The target is a DUF2158 domain-containing protein from Hyphomicrobiales.

Target sequence: MTYRTGDHVKHIPSGEEWVVAWCDGDDLAWCGWPDGMARTSDCRLVKRASDDEHMRAVFEVSKSDGPRGAKVRRMYPEVAARAAKEGE

Starting binder sequence: GKTLKERQEEALEKWKKDKSLAKTSLNALKSIKKAKTKEQKETLIALFLIFFGPDLFEALLEIQVENGELSEEEKKEFSKYAKEFIKENNN

Predicted starting complex, target first:
Amino acid sequence: MTYRTGDHVKHIPSGEEWVVAWCDGDDLAWCGWPDGMARTSDCRLVKRASDDEHMRAVFEVSKSDGPRGAKVRRMYPEVAARAAKEGE
Amino acid sequence: GKTLKERQEEALEKWKKDKSLAKTSLNALKSIKKAKTKEQKETLIALFLIFFGPDLFEALLEIQVENGELSEEEKKEFSKYAKEFIKENNN
Repeated sequence: MTYRTGDHVKHIPSGEEWVVAWCDGDDLAWCGWPDGMARTSDCRLVKRASDDEHMRAVFEVSKSDGPRGAKVRRMYPEVAARAAKEGE
Repeated sequence: GKTLKERQEEALEKWKKDKSLAKTSLNALKSIKKAKTKEQKETLIALFLIFFGPDLFEALLEIQVENGELSEEEKKEFSKYAKEFIKENNN
């Protein structure tokens, strides 16, 4: 199962439910503190983000400092460029 | 149209009936409370508003204060960030 920024997933081993920050193969990061990663294969889909929700979430995460923001900026460079320009 | 209070009550009623919505929104709120910087809180609040809406956000903050799980000062801070996001996004 391939997830994207904004999808809601359940992480089966912990029982936690997260909003996905990014998903790249079997690596998945969630929106929240502390920063962390999980195996994509350990998650199941709870609710797929609409295209609008996905793109709005990408925009907001791409503005954040830290490894999640950095990863999202690399995965979505066009959105990251727009966010940087609007921040001026 | 509906009053702010009516919209918040409707959001809360929907929230009470949907286990997945309740679990993910409460986890999101927990993350906001644990965030260590203003920037982290602002990002997490913006995401909350995108996925769960401002009416549910304010309703949950009120409940958290009533239950002693959030201070009035924290509620005012979080509400301020939410209003700033809405103003900036015309939502």

All structures and outcomes here are computed rather than measured, so every statement about binding is a prediction drawn from a modelled interface.

## Variant 1: F51M

F51M is predicted to be harmful. In the starting binder, Phe51 of helix 3 rests against target Gly6, His8, Val19, Glu53 and Ala57, whereas the methionine variant cannot be placed reliably. In this setting, a flexible chain may be a poor substitute for a ring that spans the target's strands and helix.

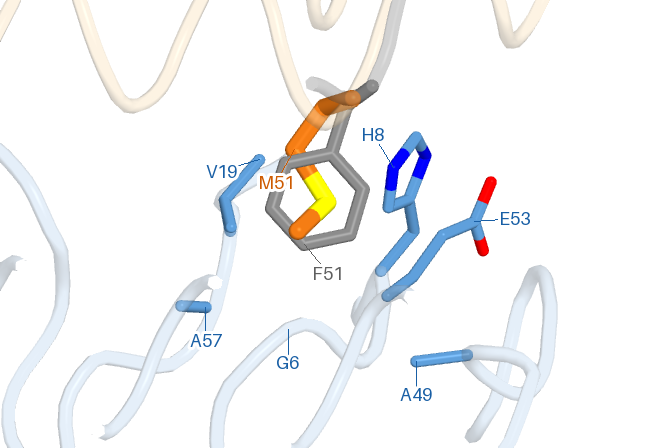
F51M near target Gly6, His8, Val19 and Glu53, with the old side chain gray, the new one orange and target residues blue. In every panel, a dashed line is a polar contact in that particular model; the description keeps to bonds found in a majority of the models.

## Variant 2: A46Y + F85R

With A46Y + F85R, the modelled interface deteriorates sharply. Binder Ala46 lies against target Glu60, and Phe85 of helix 5 grazes target Arg56 and Glu60. The variant has no dependable bound arrangement. Crowding by tyrosine and the loss of an aromatic support are both possible causes.

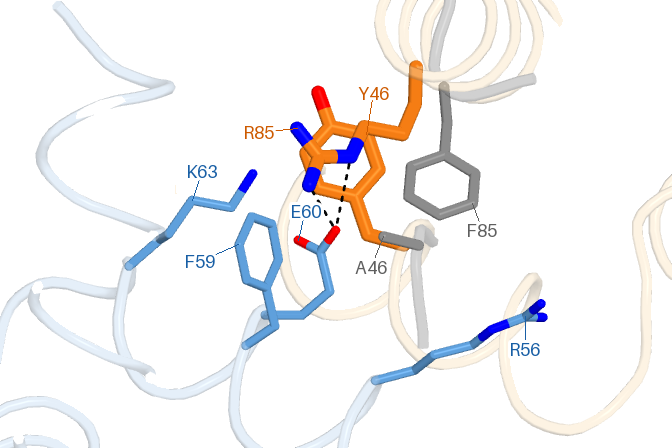
A46Y + F85R near target Arg56 and Glu60.

## Variant 3: E39R + F52H

E39R + F52H is predicted to be harmless, though it brings no gain. Arg39 removes the like-charge pairing of binder Glu39 with target Asp65 and leans on target Ser64 instead. His52 gives up the contact Phe52 makes with target His8. The effects may cancel, or both may be small. The starting sequence remains the working design.

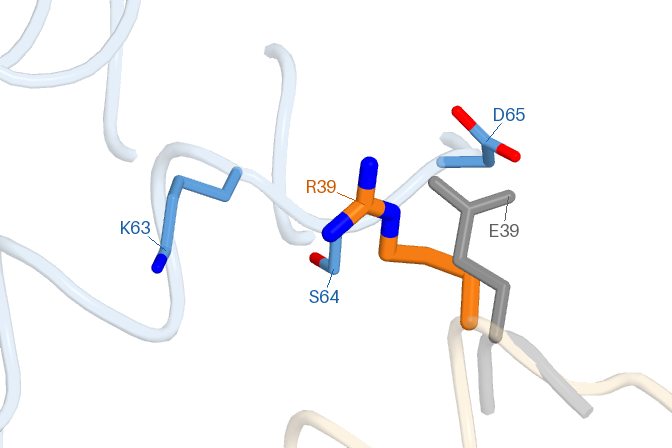
E39R near target Ser64 and Asp65.

## Variant 4: K23I + A35I

K23I + A35I is predicted to be very harmful. Binder Lys23, in helix 2, touches target Glu17 but also lies close to the similarly charged target Lys10; Ala35, in a loop, only brushes target Trp33. With both isoleucines the binder's position is uncertain, so the contacts cannot show which replacement is responsible.

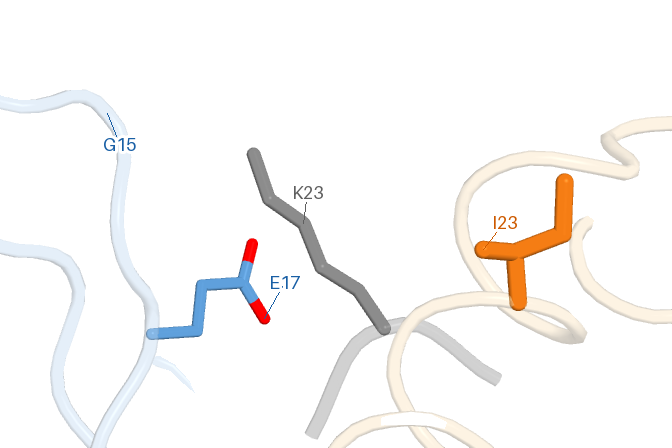
K23I near target Gly15 and Glu17, with the variant overlaid on the earlier design's pose.

## Variant 5: E39N + F51R

The modelled interface deteriorates severely with E39N + F51R, and no trustworthy complex emerges. Asparagine removes the negative charge near target Asp65, while arginine brings a positive one to the site Phe51 occupies beside target Val19 and Ala57. Burying that charge is a plausible cost, although the replacements are not separated.

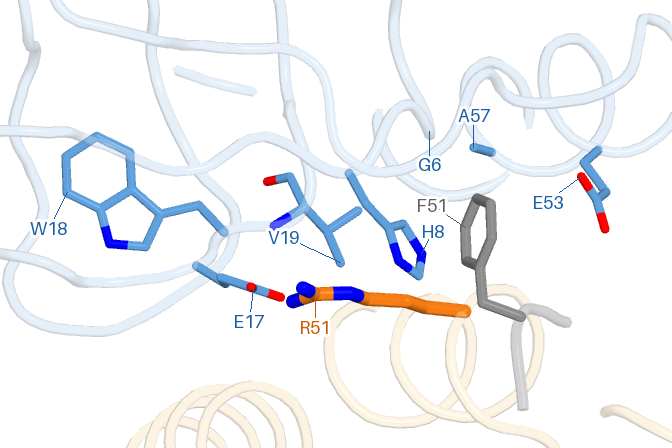
F51R near target His8, Val19, Glu53 and Ala57.

## Variant 6: S20H + T24V

S20H + T24V is predicted to be helpful. Binder Ser20 hydrogen-bonds to target Glu17; His20 keeps this bond, adds one to target His8 and reaches target Val46. Where Thr24 only skims target His8 and Glu17, Val24 settles against Glu17 and Trp18. Binder Asn27 also gains a hydrogen bond to the backbone of target Trp33. Helix 2 appears to fit the target's strands more closely, and both replacements enter the working design.

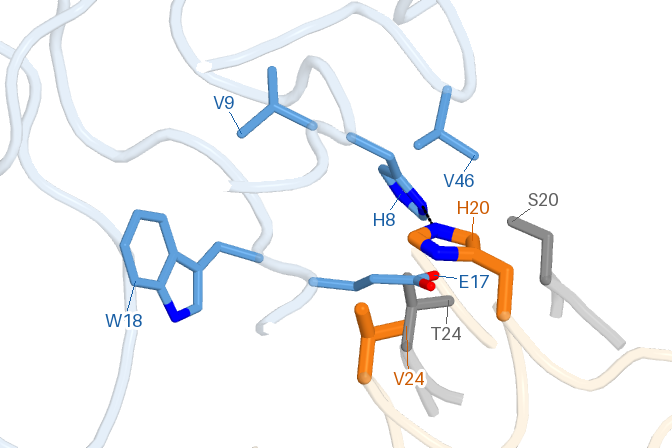
S20H + T24V near target His8, Glu17, Trp18 and Val46.

## Variant 7: N27D + F85M

For N27D + F85M, the prediction is strongly harmful, with no reliable placement of the binder. Aspartate lacks the donor group with which Asn27 may bond to the backbone of target Trp33, and methionine removes the Phe85 ring near target Arg56 and Glu60. Either loss could matter.

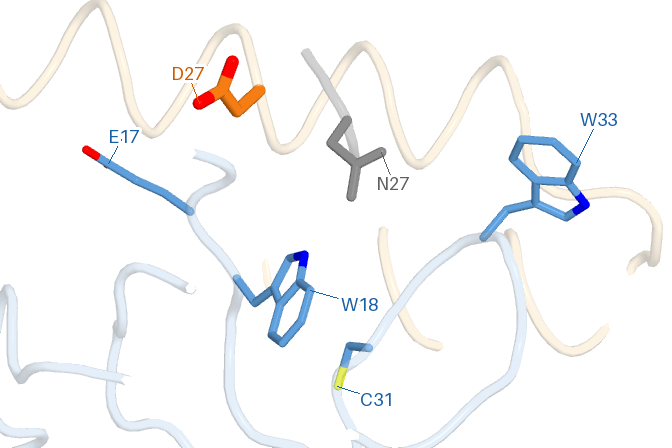
N27D near target Glu17, Trp18, Cys31 and Trp33.

## Variant 8: V24P + E39S

The modelled interface deteriorates with V24P + E39S. Pro24 makes only glancing contact with target His8 and Glu17, losing valine's fit against Glu17 and Trp18, and binder His20 loses its hydrogen bonds. Ser39 removes the charge beside target Asp65. Proline probably distorts helix 2, since it lacks the backbone NH a helix needs.

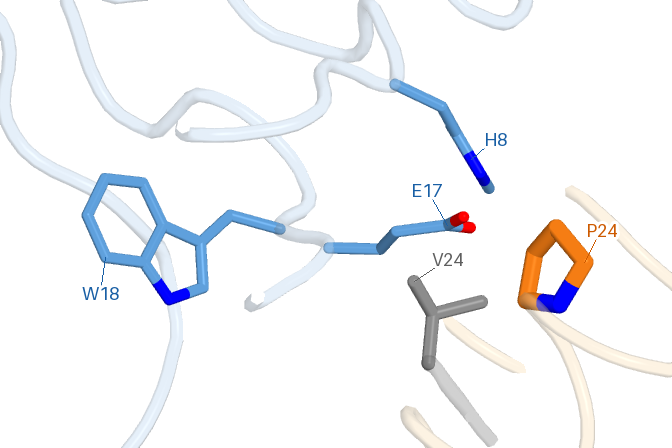
V24P near target His8, Glu17 and Trp18.

## Variant 9: A28L

With A28L alone, the modelled interface improves greatly. Binder Ala28 has no lasting contact with the target, and Leu28 only just reaches target Cys31. Meanwhile binder Val24 and Phe51 gain contact with target His8, as His20 leaves it and Lys23 loses a salt bridge to target Glu17. The direct contact seems too light to explain the gain, so leucine may help seat helices 2 and 3. It joins the working design.

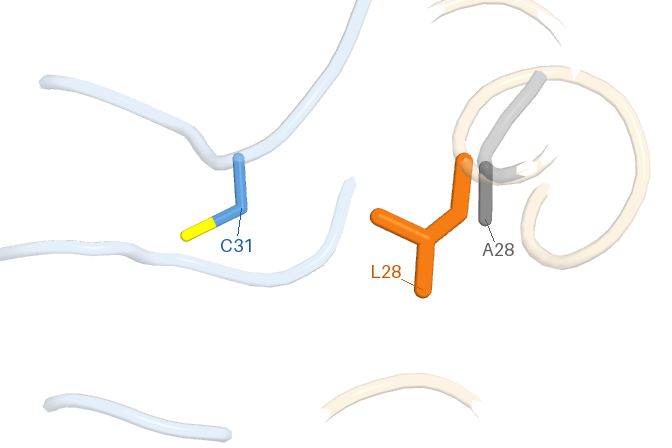
A28L near target Cys31.

## Variant 10: E39S + F51M

E39S + F51M is predicted to be helpful. Ser39 removes the likely repulsion from target Asp65, and Met51 keeps only Gly6 and Glu53 among phenylalanine's target partners. Elsewhere, binder Val24 reaches target Val19, Ser31 hydrogen-bonds to the backbone of target Cys31, and Lys34 gains a backbone hydrogen bond with target Trp33.

Each replacement has appeared in a harmful variant, so their value seems to depend on context: proline is absent here, and methionine now accompanies the remodelled helix 2. Neither can take sole credit, and both are carried forward.

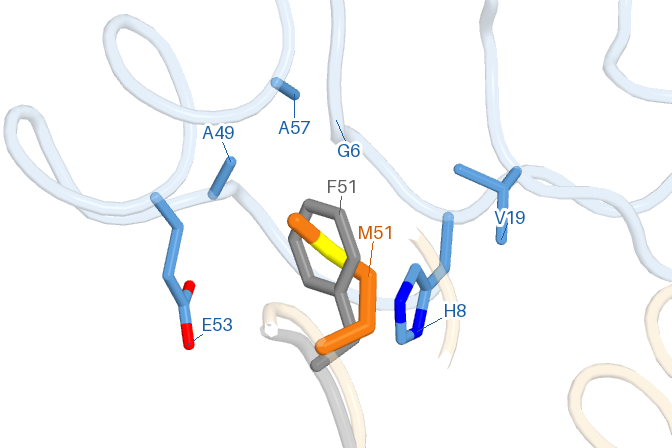
F51M near target Gly6, Val19 and Glu53.

## Variant 11: I50R

I50R is predicted to be severely harmful. Binder Ile50 lies against Glu53 and Arg56 of the target's helix, but with arginine the bound arrangement is unresolved. Despite their charges, these target residues offer aliphatic stems, which may suit a compact nonpolar partner better than a long cation.

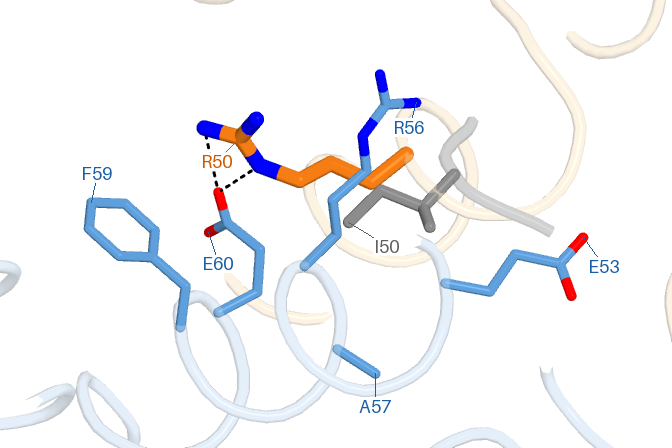
I50R near target Glu53, Arg56 and Glu60.

## Variant 12: L47K

L47K makes the modelled interface deteriorate drastically. Binder Leu47 sits against target Cys31, Ala57 and Val61, and the lysine variant finds no convincing position. This nonpolar patch presumably cannot compensate a charge removed from water.

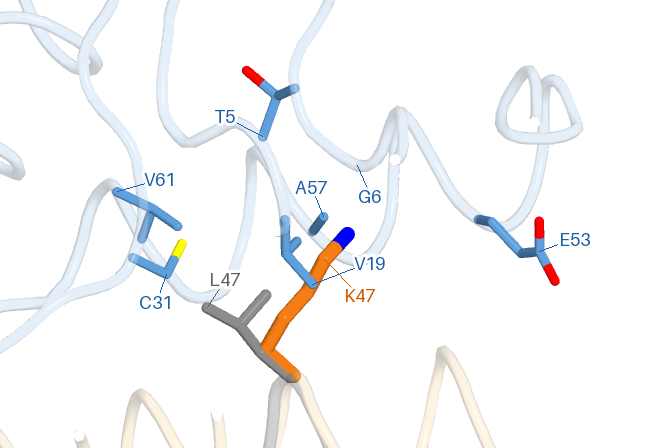
L47K near target Cys31, Ala57 and Val61, with the variant overlaid on the earlier design's pose.

## Variant 13: L28I + I50L

Although conservative, L28I + I50L is predicted to be very harmful. Ile28 grazes target Val19 and Cys31 much as leucine does, while Leu50 keeps target Arg56 but loses Glu53. Binder Val24 leaves target His8 and Val19, and Ser31 loses its bond to target Cys31; renewed polar contacts from binder His20 and Lys23 evidently do not compensate. Side-chain branching seems to matter at one or both positions.

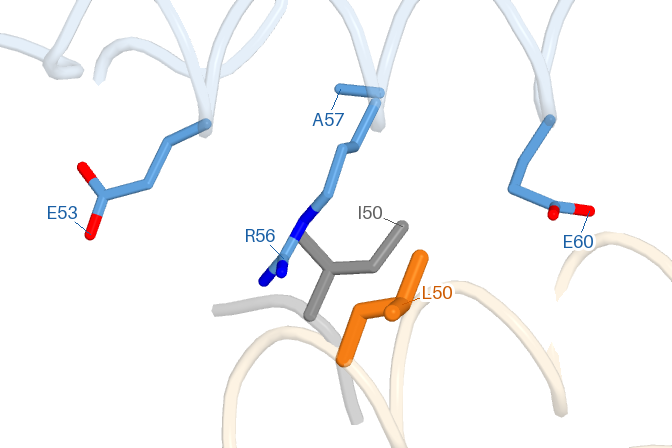
I50L near target Glu53 and Arg56.

## Variant 14: K34L + N89S

The modelled interface is essentially unchanged by K34L + N89S. Binder Leu34 preserves both the packing and the backbone hydrogen bond that Lys34 makes with target Trp33, suggesting that the charge is dispensable. Position 89 has no persistent target contact in either form. The replacements are not retained.

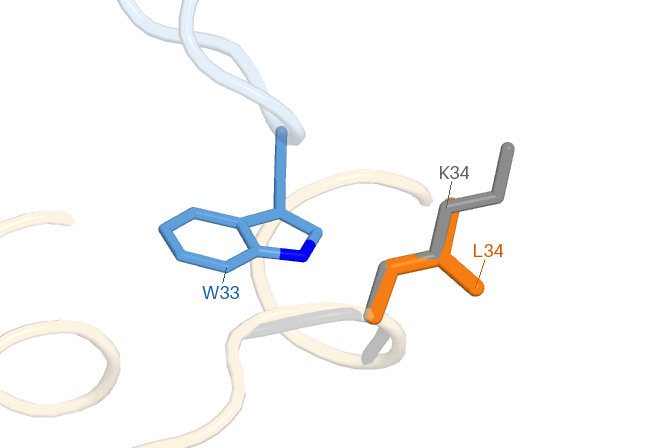
K34L beside target Trp33.

## Variant 15: K34Q + Q40L

K34Q + Q40L is predicted to be harmless. Gln34 still lies against target Trp33, without the backbone bond, while Leu40 abandons that ring and skims target Ser64 and Arg68. Binder Ser31 loses its hydrogen bond, perhaps offset by closer packing of Leu28 on target Cys31 and Met51 on target Val19. The working design stays as it is.

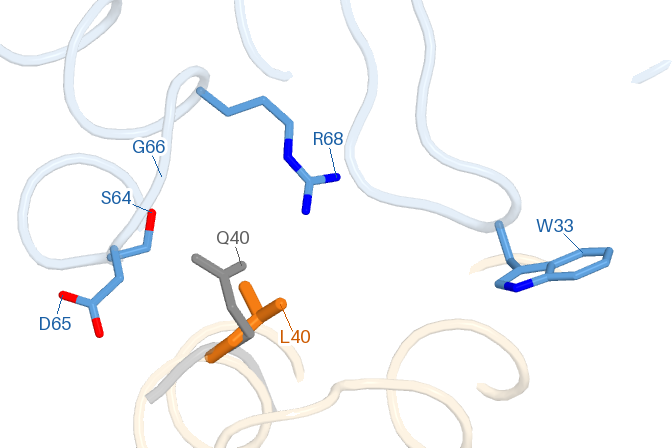
Q40L near target Trp33, Ser64 and Arg68.

## Variant 16: I50Y

The modelled interface deteriorates markedly with I50Y. Tyrosine touches target Glu53 and Arg56 just as isoleucine does, but binder Met51 loses Glu53 and Ser31 loses its bond to target Cys31, while some packing is gained elsewhere. These shifts hardly explain so large a decline, though the bulkier ring may unsettle helix 3.

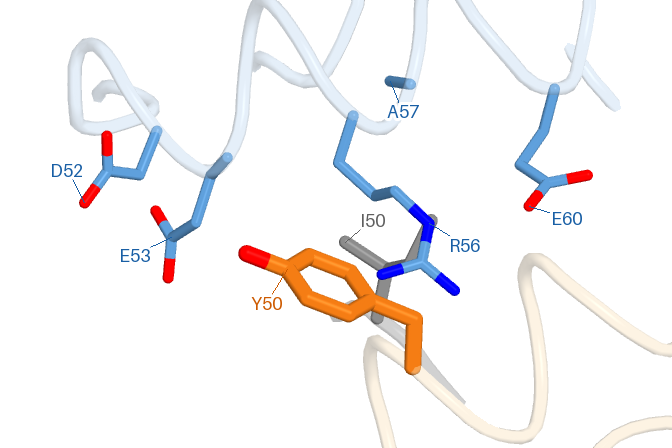
I50Y near target Glu53, Arg56 and Glu60.

## Variant 17: K34R + F52Y

K34R + F52Y is predicted to be strongly harmful. Tyr52 adds a hydrogen bond to phenylalanine's contact with target His8, and Arg34 stays against target Trp33 but loses the backbone bond. Binder Val24 also leaves target Val19, and Ser31 no longer bonds to target Cys31. The new hydrogen bond may come at the expense of helix 2's fit.

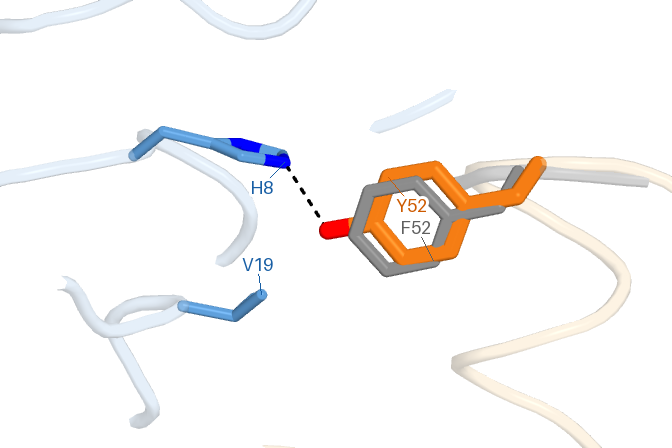
F52Y near target His8 and Val19.

## Variant 18: L47R

With L47R, the modelled interface deteriorates steeply and the binder cannot be confidently located. Like lysine, arginine puts a charge where Leu47 meets target Cys31, Ala57 and Val61, reinforcing the inference that this patch needs a nonpolar partner.

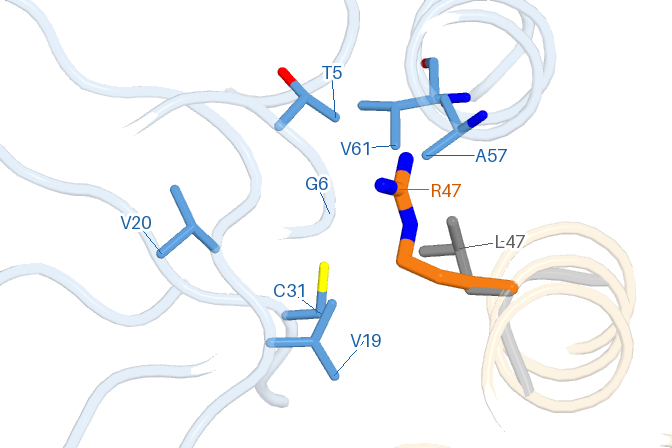
L47R near target Cys31, Ala57 and Val61, with the variant overlaid on the earlier design's pose.

## Variant 19: H20W + F52L

H20W + F52L is predicted to be highly harmful. Trp20 still touches target Glu17 and Val46 but loses histidine's hydrogen bond, and Leu52 scarcely reaches target His8. Binder Val24 loses target Trp18 and Val19, while Ser31 switches its bond from the backbone of target Cys31 to that of Trp33. Either replacement could be loosening the fit against the strands.

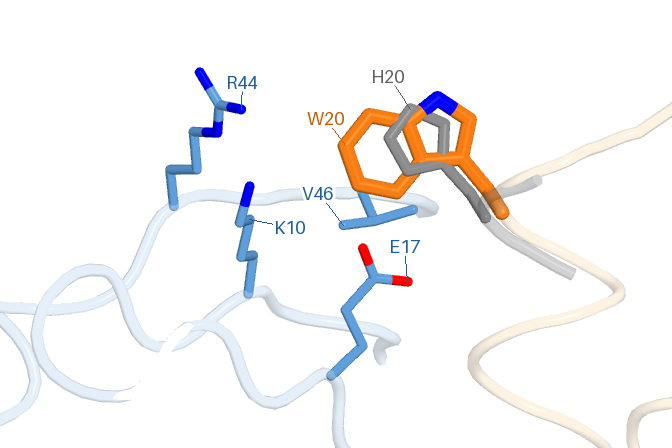
H20W near target Glu17 and Val46.

## The final design and the target's preferences

The best design is variant 10, which carries S20H + T24V + A28L + E39S + F51M. Its interface is modelled with confidence and is predicted to be far better than that of the starting binder.

Final binder sequence: GKTLKERQEEALEKWKKDKHLAKVSLNLLKSIKKAKTKSQKETLIALFLIMFGPDLFEALLEIQVENGELSEEEKKEFSKYAKEFIKENNN

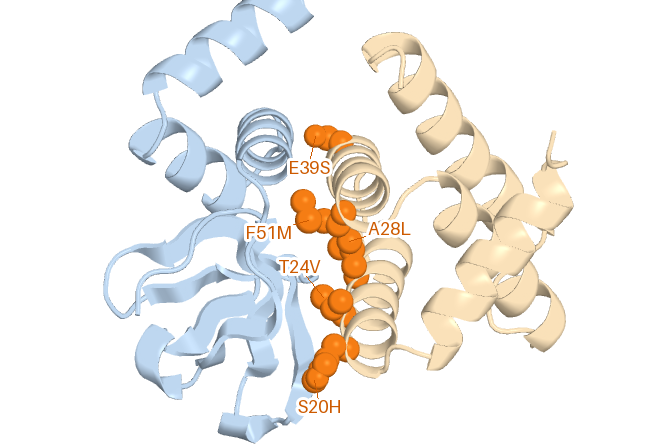
The final complex, with the target pale blue, the binder pale orange and side chains that differ from the start as orange spheres.

The predictions favor an interface carried by binder helices 2 and 3. In helix 2, they favor His20 to hydrogen-bond with target Glu17, a compact nonpolar Val24 against target His8, Trp18 and Val19, and leucine at 28 near target Cys31. In helix 3, they favor nonpolar Leu47 against target Cys31, Ala57 and Val61, and specifically isoleucine at 50 against target Glu53 and Arg56. Methionine at 51 is favored only in the remodelled binder, alongside a small, neutral Ser39 near target Asp65. Position 34, against target Trp33, accepts lysine, leucine or glutamine.

The clearest things to avoid are positive charge at 47 or 50 and a bulky ring at 50. Proline at 24, tryptophan at 20, tyrosine at 46, arginine at 51, tyrosine or leucine at 52, and replacements of Lys23, Asn27 or Phe85 also warrant caution, although each is predicted to be harmful only as part of a pair.